Biochemist: The target is a DUF2293 domain-containing protein from Alphaproteobacteria: MNRRETVEDQLRRLAPAIPRFDLGAVADHALASRGLQTASPDKAAWLSLVAYVRHVYTGYEDLLADGYGAEAARHFCRDQINGVLAGWGCRRTVGESEDDEQNAGQRP

The starting minibinder is: SGIDQLEAILKVLSENIKILIKILTENPENEEISDKADILTRATTAQKFQVLDSLNAGIADPSFIKEKKEFLAEAKKKIKEIQELVAS

Predicted complex (target, then binder):
């Protein structure tokens, strides 16, 4: 079974109601990102899903343009991210500690 | 600067994605519109994350910037075509 199929399976388990075009875009990101290519498929699926929602469905980029630091911007968008994820049936949430972990990691 | 150009490109990519997602949300039963908008949304999102990766690395390669500008020029034509289908 190829890596894309495994990532997509993980994404459907995480977010059963994710629209098909969103699923494809998240999987594209998980497979193309150099920081995610060596991660386990379940970690790549989760991290790509969160990054996708942050950049596509929140005001994160607007906050950065207004001069907020990345950590502050990620903090302010957490509820928006979790709202979108919940709407897709995802029971996992982005917590305070995951904001700190992402601040230390390689994620935009 | 190159970084400034990538930031401008990112803004246009993000704006285009918002337009396309709105089209997809408002026209779910129109196969021609949905198929075209779906393909372009996925391609545009992939371009956006490539630009984000470059910005995060602080890299502004001129040939990469040229490639993104060419994508945006072609995407503008495709979005106009899709919007005309919506209006018809």
């Amino acid at each position: 079974m190829n890596r894309r199929e495994t990532v997509e399976d993980q994404l459907r388990r995480l977010a059963p109601a994710i629209p098909r075009f969103d699923l494809g875009a998240v999987a594209d990101h998980a497979l193309a990102s150099r920081g995610l290519q060596t991660a386990s498929p379940d970690k790549a699926a989760w991290l790509s899903l969160v990054a996708y929602v942050r950049h596509v469905y929140t005001g994160y980029e607007d906050l950065l343009a207004d001069g907020y630091g990345a950590e502050a911007a990620r903090h302010f968008c957490r509820d928006q991210i979790n709202g979108v994820l919940a709407g897709w049936g995802c029971r996992r949430t982005v917590g305070e500690s995951e904001d700190d972990e992402q601040n230390a990691g390689q994620r935009p | 600067s190159g970084i400034d150009q990538l930031e401008a490109i990112l803004k246009v990519l993000s704006e285009n994605i918002k337009i396309l997602i709105k089209i997809l949300t408002e026209n779910p039963e129109n196969e021609e519109i949905s198929d075209k908008a779906d393909i372009l949304t996925r391609a545009t999102t992939a371009q956006k994350f490539q630009v984000l990766d470059s910005l995060n690395a602080g890299i502004a390669d001129p040939s990469f910037i040229k490639e993104k500008k060419e994508f945006l020029a072609e995407a503008k034509k495709k979005i106009k075509e899709i919007q005309e289908l919506v209006a018809s």

Structural biologist: All structures and changes in binding here are predicted, not measured.

Biochemist: What does F49H do in the binder's second helix?

Structural biologist: It ranks far worse than the starting design, our reference. F49 nestles among target residues H29, A51, Y52 and H55, whereas the mutant has no reliable binding pose. Histidine is smaller and more polar, so it probably fits that pocket poorly.

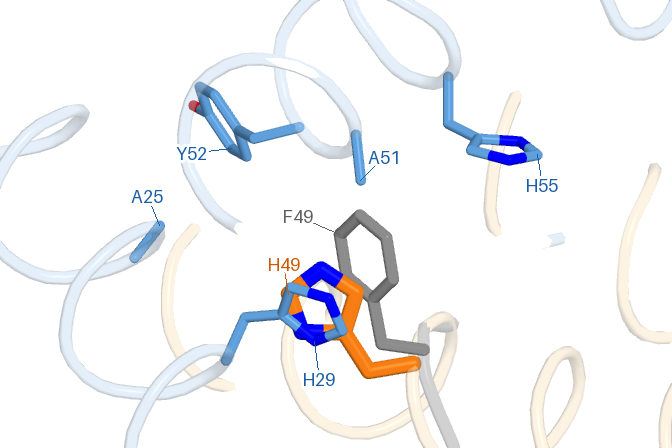
F49H overlaid on the reference pose near target H29, A51, Y52 and H55, with the old side chain gray, the new one orange and target residues blue. These views use one predicted model apiece and draw its polar contacts as dashes; the description keeps to bonds found in a majority of the models.

Biochemist: What about L24I/R42H, in the first and second helices respectively?

Structural biologist: A large predicted loss. In the reference, binder L24 touches target F21, while binder R42 lies against target G24 and forms a salt bridge with D28, despite the target's positive R4 nearby. The mutant cannot be placed confidently. Short, mostly neutral histidine would struggle to keep that bridge, but either mutation could be responsible.

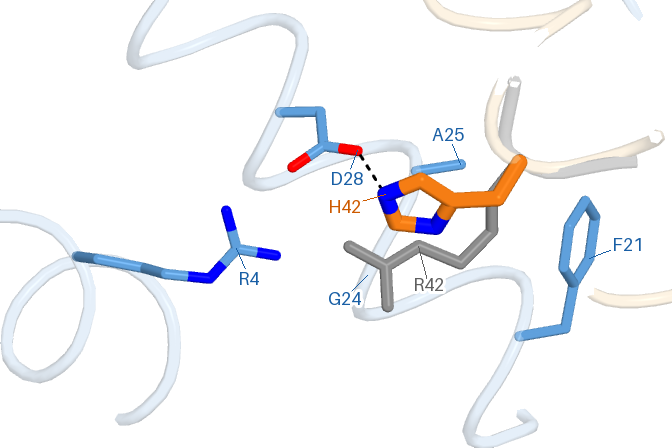
R42H beside target R4, G24 and D28.

Biochemist: And L52W, in the second helix?

Structural biologist: It ranks about the same, so the reference stays. Tryptophan keeps leucine's contacts with target H55 and P108 and also reaches Y60 and L64. There seems to be room for a large ring, but the extra contact brings no evident benefit.

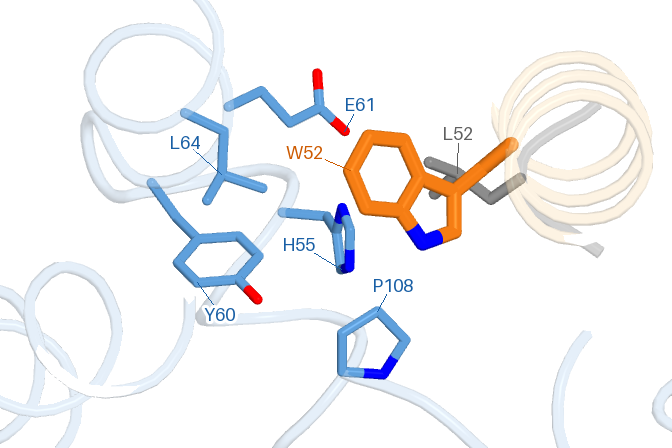
L52W with target H55, Y60, L64 and P108.

Biochemist: How does L24M/R42K compare?

Structural biologist: It is predicted to bind far more weakly, with no dependable pose to show whether the contacts with target F21, G24 and D28 survive. Lysine keeps the charge but lacks arginine's flat, hydrogen-bonding guanidinium group. That may matter, though the methionine could also contribute.

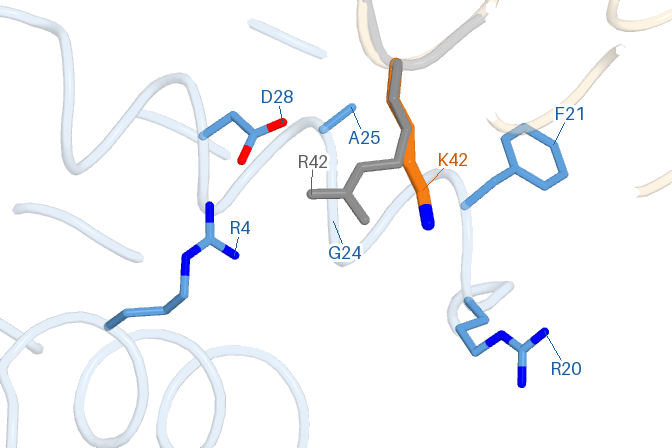
R42K overlaid on the reference pose near target R4, G24 and D28.

Biochemist: What happens with D38E/T45V, both in the second helix?

Structural biologist: This mutant ranks better and becomes the reference. Binder D38 only grazes target F21, but the longer glutamate rests against it and forms a salt bridge with target R20. Valine replaces threonine's hydroxyl with a methyl, keeping contact with target Y52 while losing A25. Elsewhere, binder K18 pairs with target D62, and binder I21 leaves target F21. Longer reach and a more hydrophobic surface could both help; their effects aren't separated.

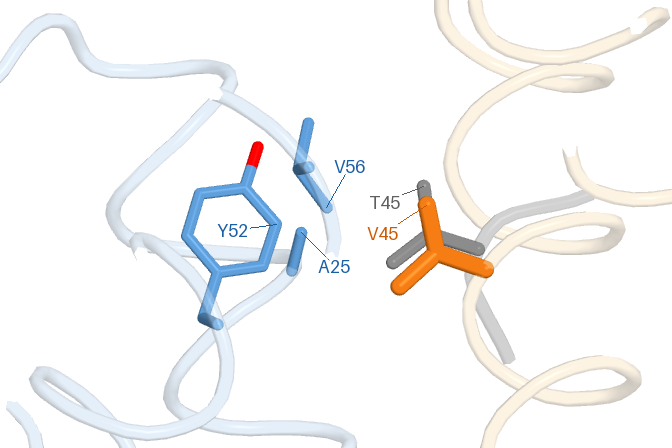
T45V with target A25, Y52 and V56.

Biochemist: What does L10A do in the first helix?

Structural biologist: It underperforms in silico. Leucine only brushes target E61, and alanine makes no lasting target contact. So marginal a contact doesn't readily explain the result.

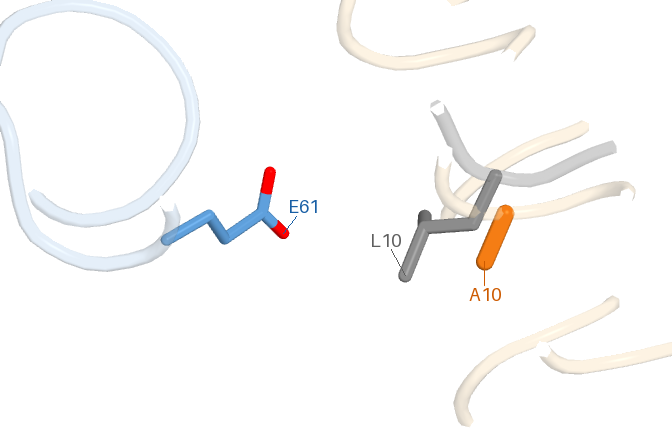
L10A near target E61.

Biochemist: What about F49Y/N56W, both in the second helix?

Structural biologist: The predicted loss is large. In the reference, binder F49 occupies its pocket and N56 touches target Q106 and R107; the mutant has no trustworthy pose. Tyrosine's hydroxyl may be hard to accommodate, or tryptophan may crowd the target's tail, but the pair doesn't distinguish these possibilities.

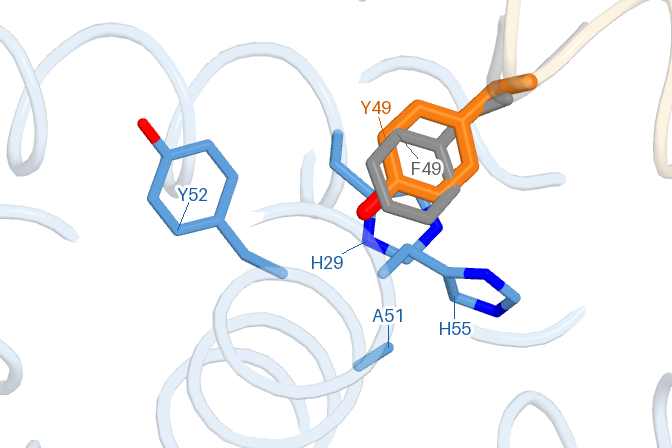
F49Y with target H29, A51, Y52 and H55.

Biochemist: And K48N, in the same helix?

Structural biologist: That ranks far worse. Lysine lies along target H55, hydrogen-bonds to its backbone and forms a salt bridge with target E61. Asparagine hardly reaches either, suggesting that length and positive charge matter here. Binder I17 and I21 pick up contacts with target V56, while binder K18 loses its bridge to target D62.

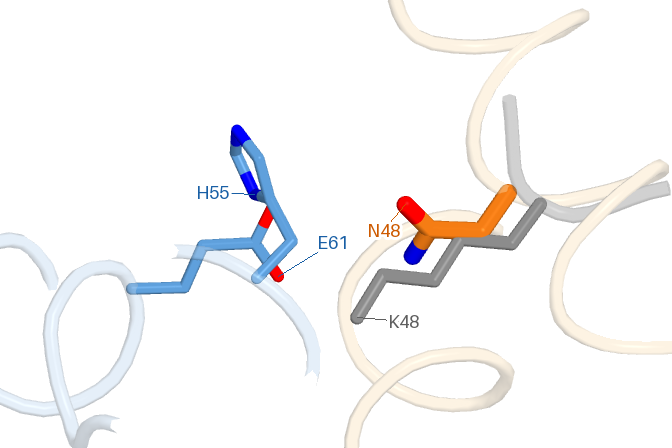
K48N with target H55 and E61.

Biochemist: How does V45A fare?

Structural biologist: It is predicted to bind more weakly. Valine leans on target Y52, whereas alanine has no consistent target contact, presumably because it is too short. A new hydrogen bond from binder D53 to the backbone of target R34 doesn't compensate.

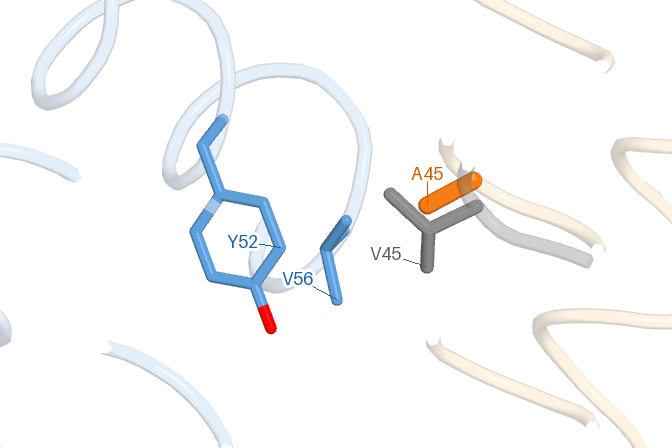
V45A near target Y52 and V56.

Biochemist: What comes of F49Y/L52V?

Structural biologist: It underperforms badly in silico. Binder F49 and L52 both rest on target H55 in the reference, and the mutant's placement is uncertain. Both mutants carrying F49Y fare poorly, which casts suspicion on the hydroxyl, though tyrosine is never tested alone and the shorter valine may contribute.

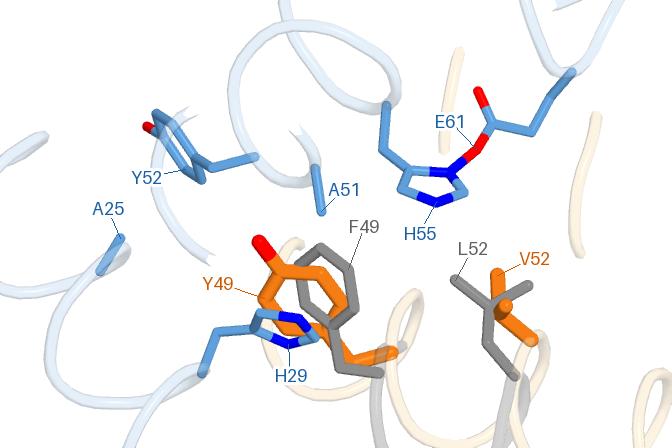
F49Y/L52V with target H29, A51, Y52 and H55.

Biochemist: And R42P/F49W?

Structural biologist: It ranks far worse. No convincing pose remains to show the bridge to target D28 or the pocket contacts around Y52. Proline removes the charge and tends to disrupt helices, while tryptophan may be too bulky for the pocket. Either could suffice.

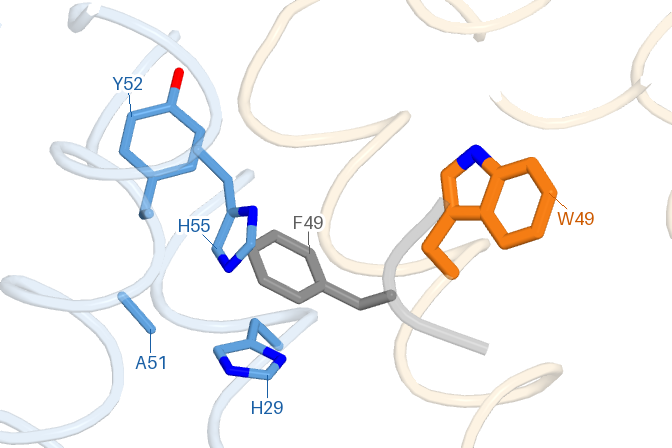
F49W overlaid on the reference pose near target H29, A51, Y52 and H55.

Biochemist: What does F49A do on its own?

Structural biologist: Predicted binding is far weaker. Alanine removes the ring that meets target H29, A51, Y52 and H55, and the binder can no longer be positioned reliably. Together with F49H, this suggests that phenylalanine anchors the interface through its size and hydrophobicity.

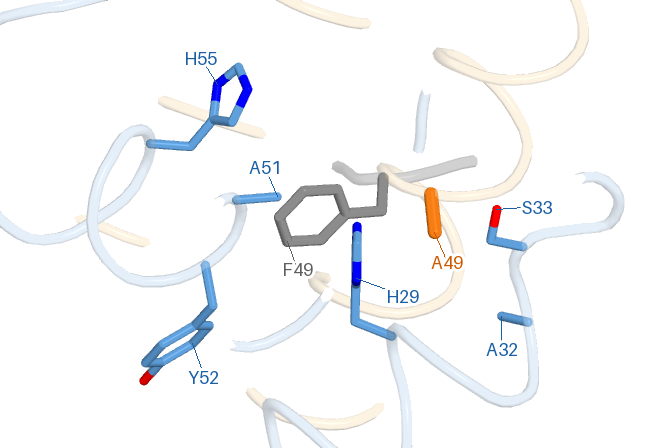
F49A with target H29, A51, Y52 and H55.

Biochemist: How about R42F/A57D, both in the second helix?

Structural biologist: That gives a large predicted loss. Phenylalanine lies against target F21, G24, A25 and D28, but cannot make arginine's salt bridge to D28 or its hydrogen bond to the G24 backbone. Binder A57 skims target R34, and aspartate finds no regular partner. Packing probably cannot replace arginine's polar interactions, although A57D may share the blame.

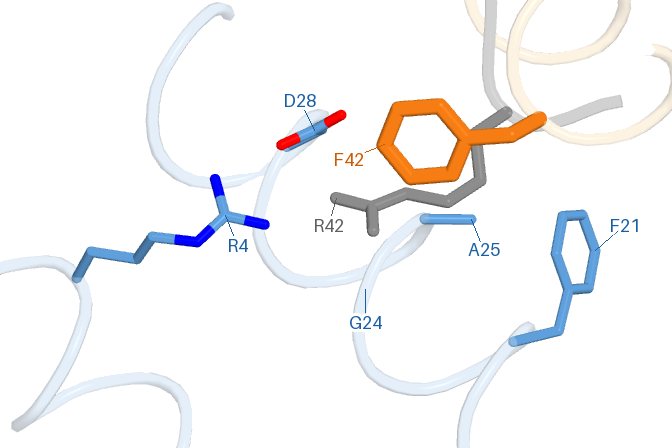
R42F with target F21, G24, A25 and D28.

Biochemist: What happens with I21M, in the first helix?

Structural biologist: It outperforms the reference in silico and takes its place. Isoleucine touches target Y57; methionine keeps that contact and adds F21 and V56. Its longer, flexible side chain seems to follow this hydrophobic patch more closely.

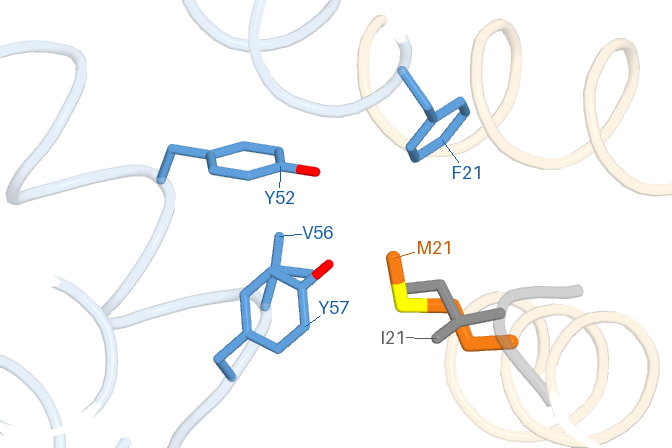
I21M with target F21, V56 and Y57.

Biochemist: And N56D?

Structural biologist: It ranks far worse. Asparagine rests against target R107, while aspartate keeps no stable target contact, even though its negative charge might be expected to attract arginine. The lost contact alone hardly explains so large a drop.

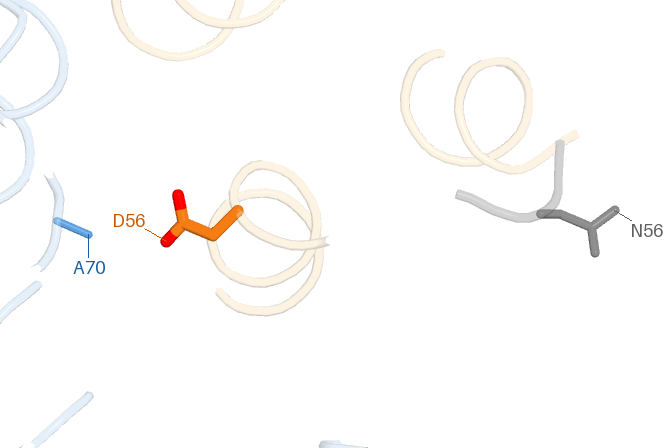
N56D with target A70, the reference binder overlaid on the mutant's pose.

Biochemist: How does T41Y fare, in the second helix?

Structural biologist: It is predicted to bind far more tightly and becomes the reference. Threonine touches target F21. Tyrosine retains that, reaches target A25 and hydrogen-bonds to Y52, so its ring probably fills spare space while its hydroxyl finds a partner. Binder L24 and T25 also gain contact with target F21, and binder R42 with target A25, although binder K18 loses its bridge to target D62.

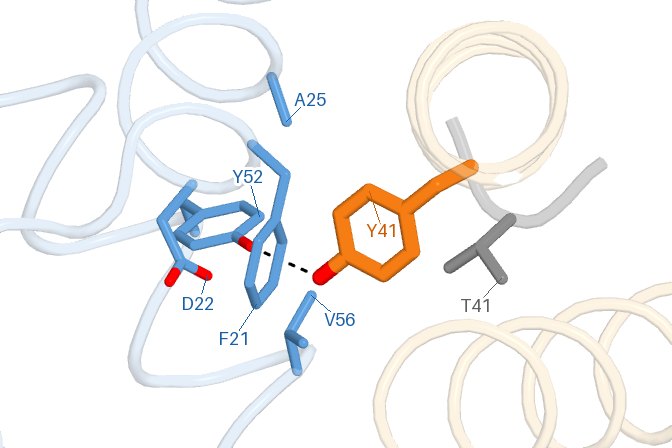
T41Y with target F21, A25 and Y52.

Biochemist: What about S14K/N56E, in the first and second helices respectively?

Structural biologist: The ranking is essentially unchanged, and the reference stays. Serine scarcely reaches target E61, whereas lysine forms salt bridges with E61 and D62. Glutamate settles against target R107 and P108, which asparagine only grazes, and binder D53 pairs with R107. However, binder K48 loses its packing against target H55, and binder F49 against target A51 and Y52. Gains at the edge may be offset by a looser centre.

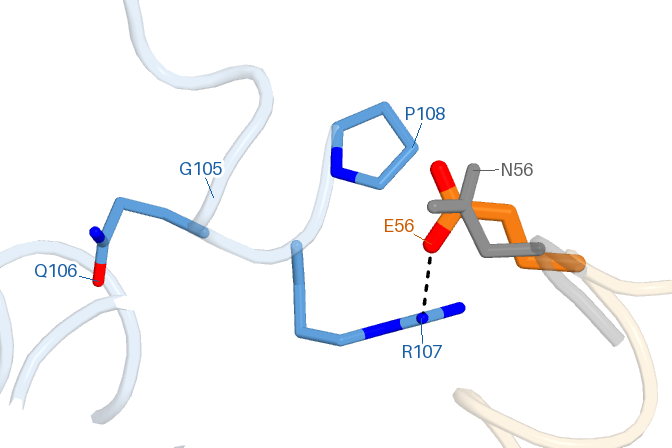
N56E with target Q106, R107 and P108.

Biochemist: Which design is best overall?

Structural biologist: The one carrying I21M/D38E/T41Y/T45V, which ranks far better than the start and has a confidently predicted interface. Its sequence is: SGIDQLEAILKVLSENIKILMKILTENPENEEISDKAEILYRATVAQKFQVLDSLNAGIADPSFIKEKKEFLAEAKKKIKEIQELVAS

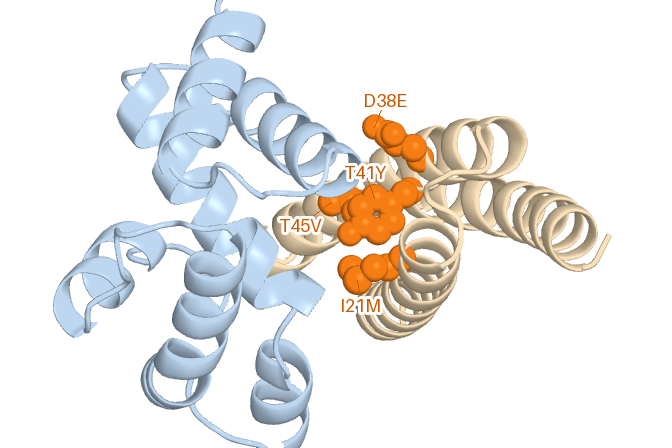
The final complex, with the target pale blue, the binder pale orange and side chains that differ from the start as orange spheres.

Biochemist: So what does this target want from a binder?

Structural biologist: The predictions favor a second helix with phenylalanine at 49, in the pocket formed by target H29, A51, Y52 and H55. They also favor long, positive side chains nearby: binder K48 for target H55 and E61, and probably R42 for target D28, though R42 is never changed alone.

Around target F21, Y52 and Y57, they favor fuller hydrophobic packing, most clearly from tyrosine at binder position 41, with its added hydrogen bond, and from methionine at 21. Binder E38 and V45 help as a pair.

They argue against replacing binder F49 or R42, shortening K48, trimming L10 or V45 to alanine, or putting aspartate at 56. Extra contacts at the edge, as with L52W or S14K/N56E, bring no predicted gain.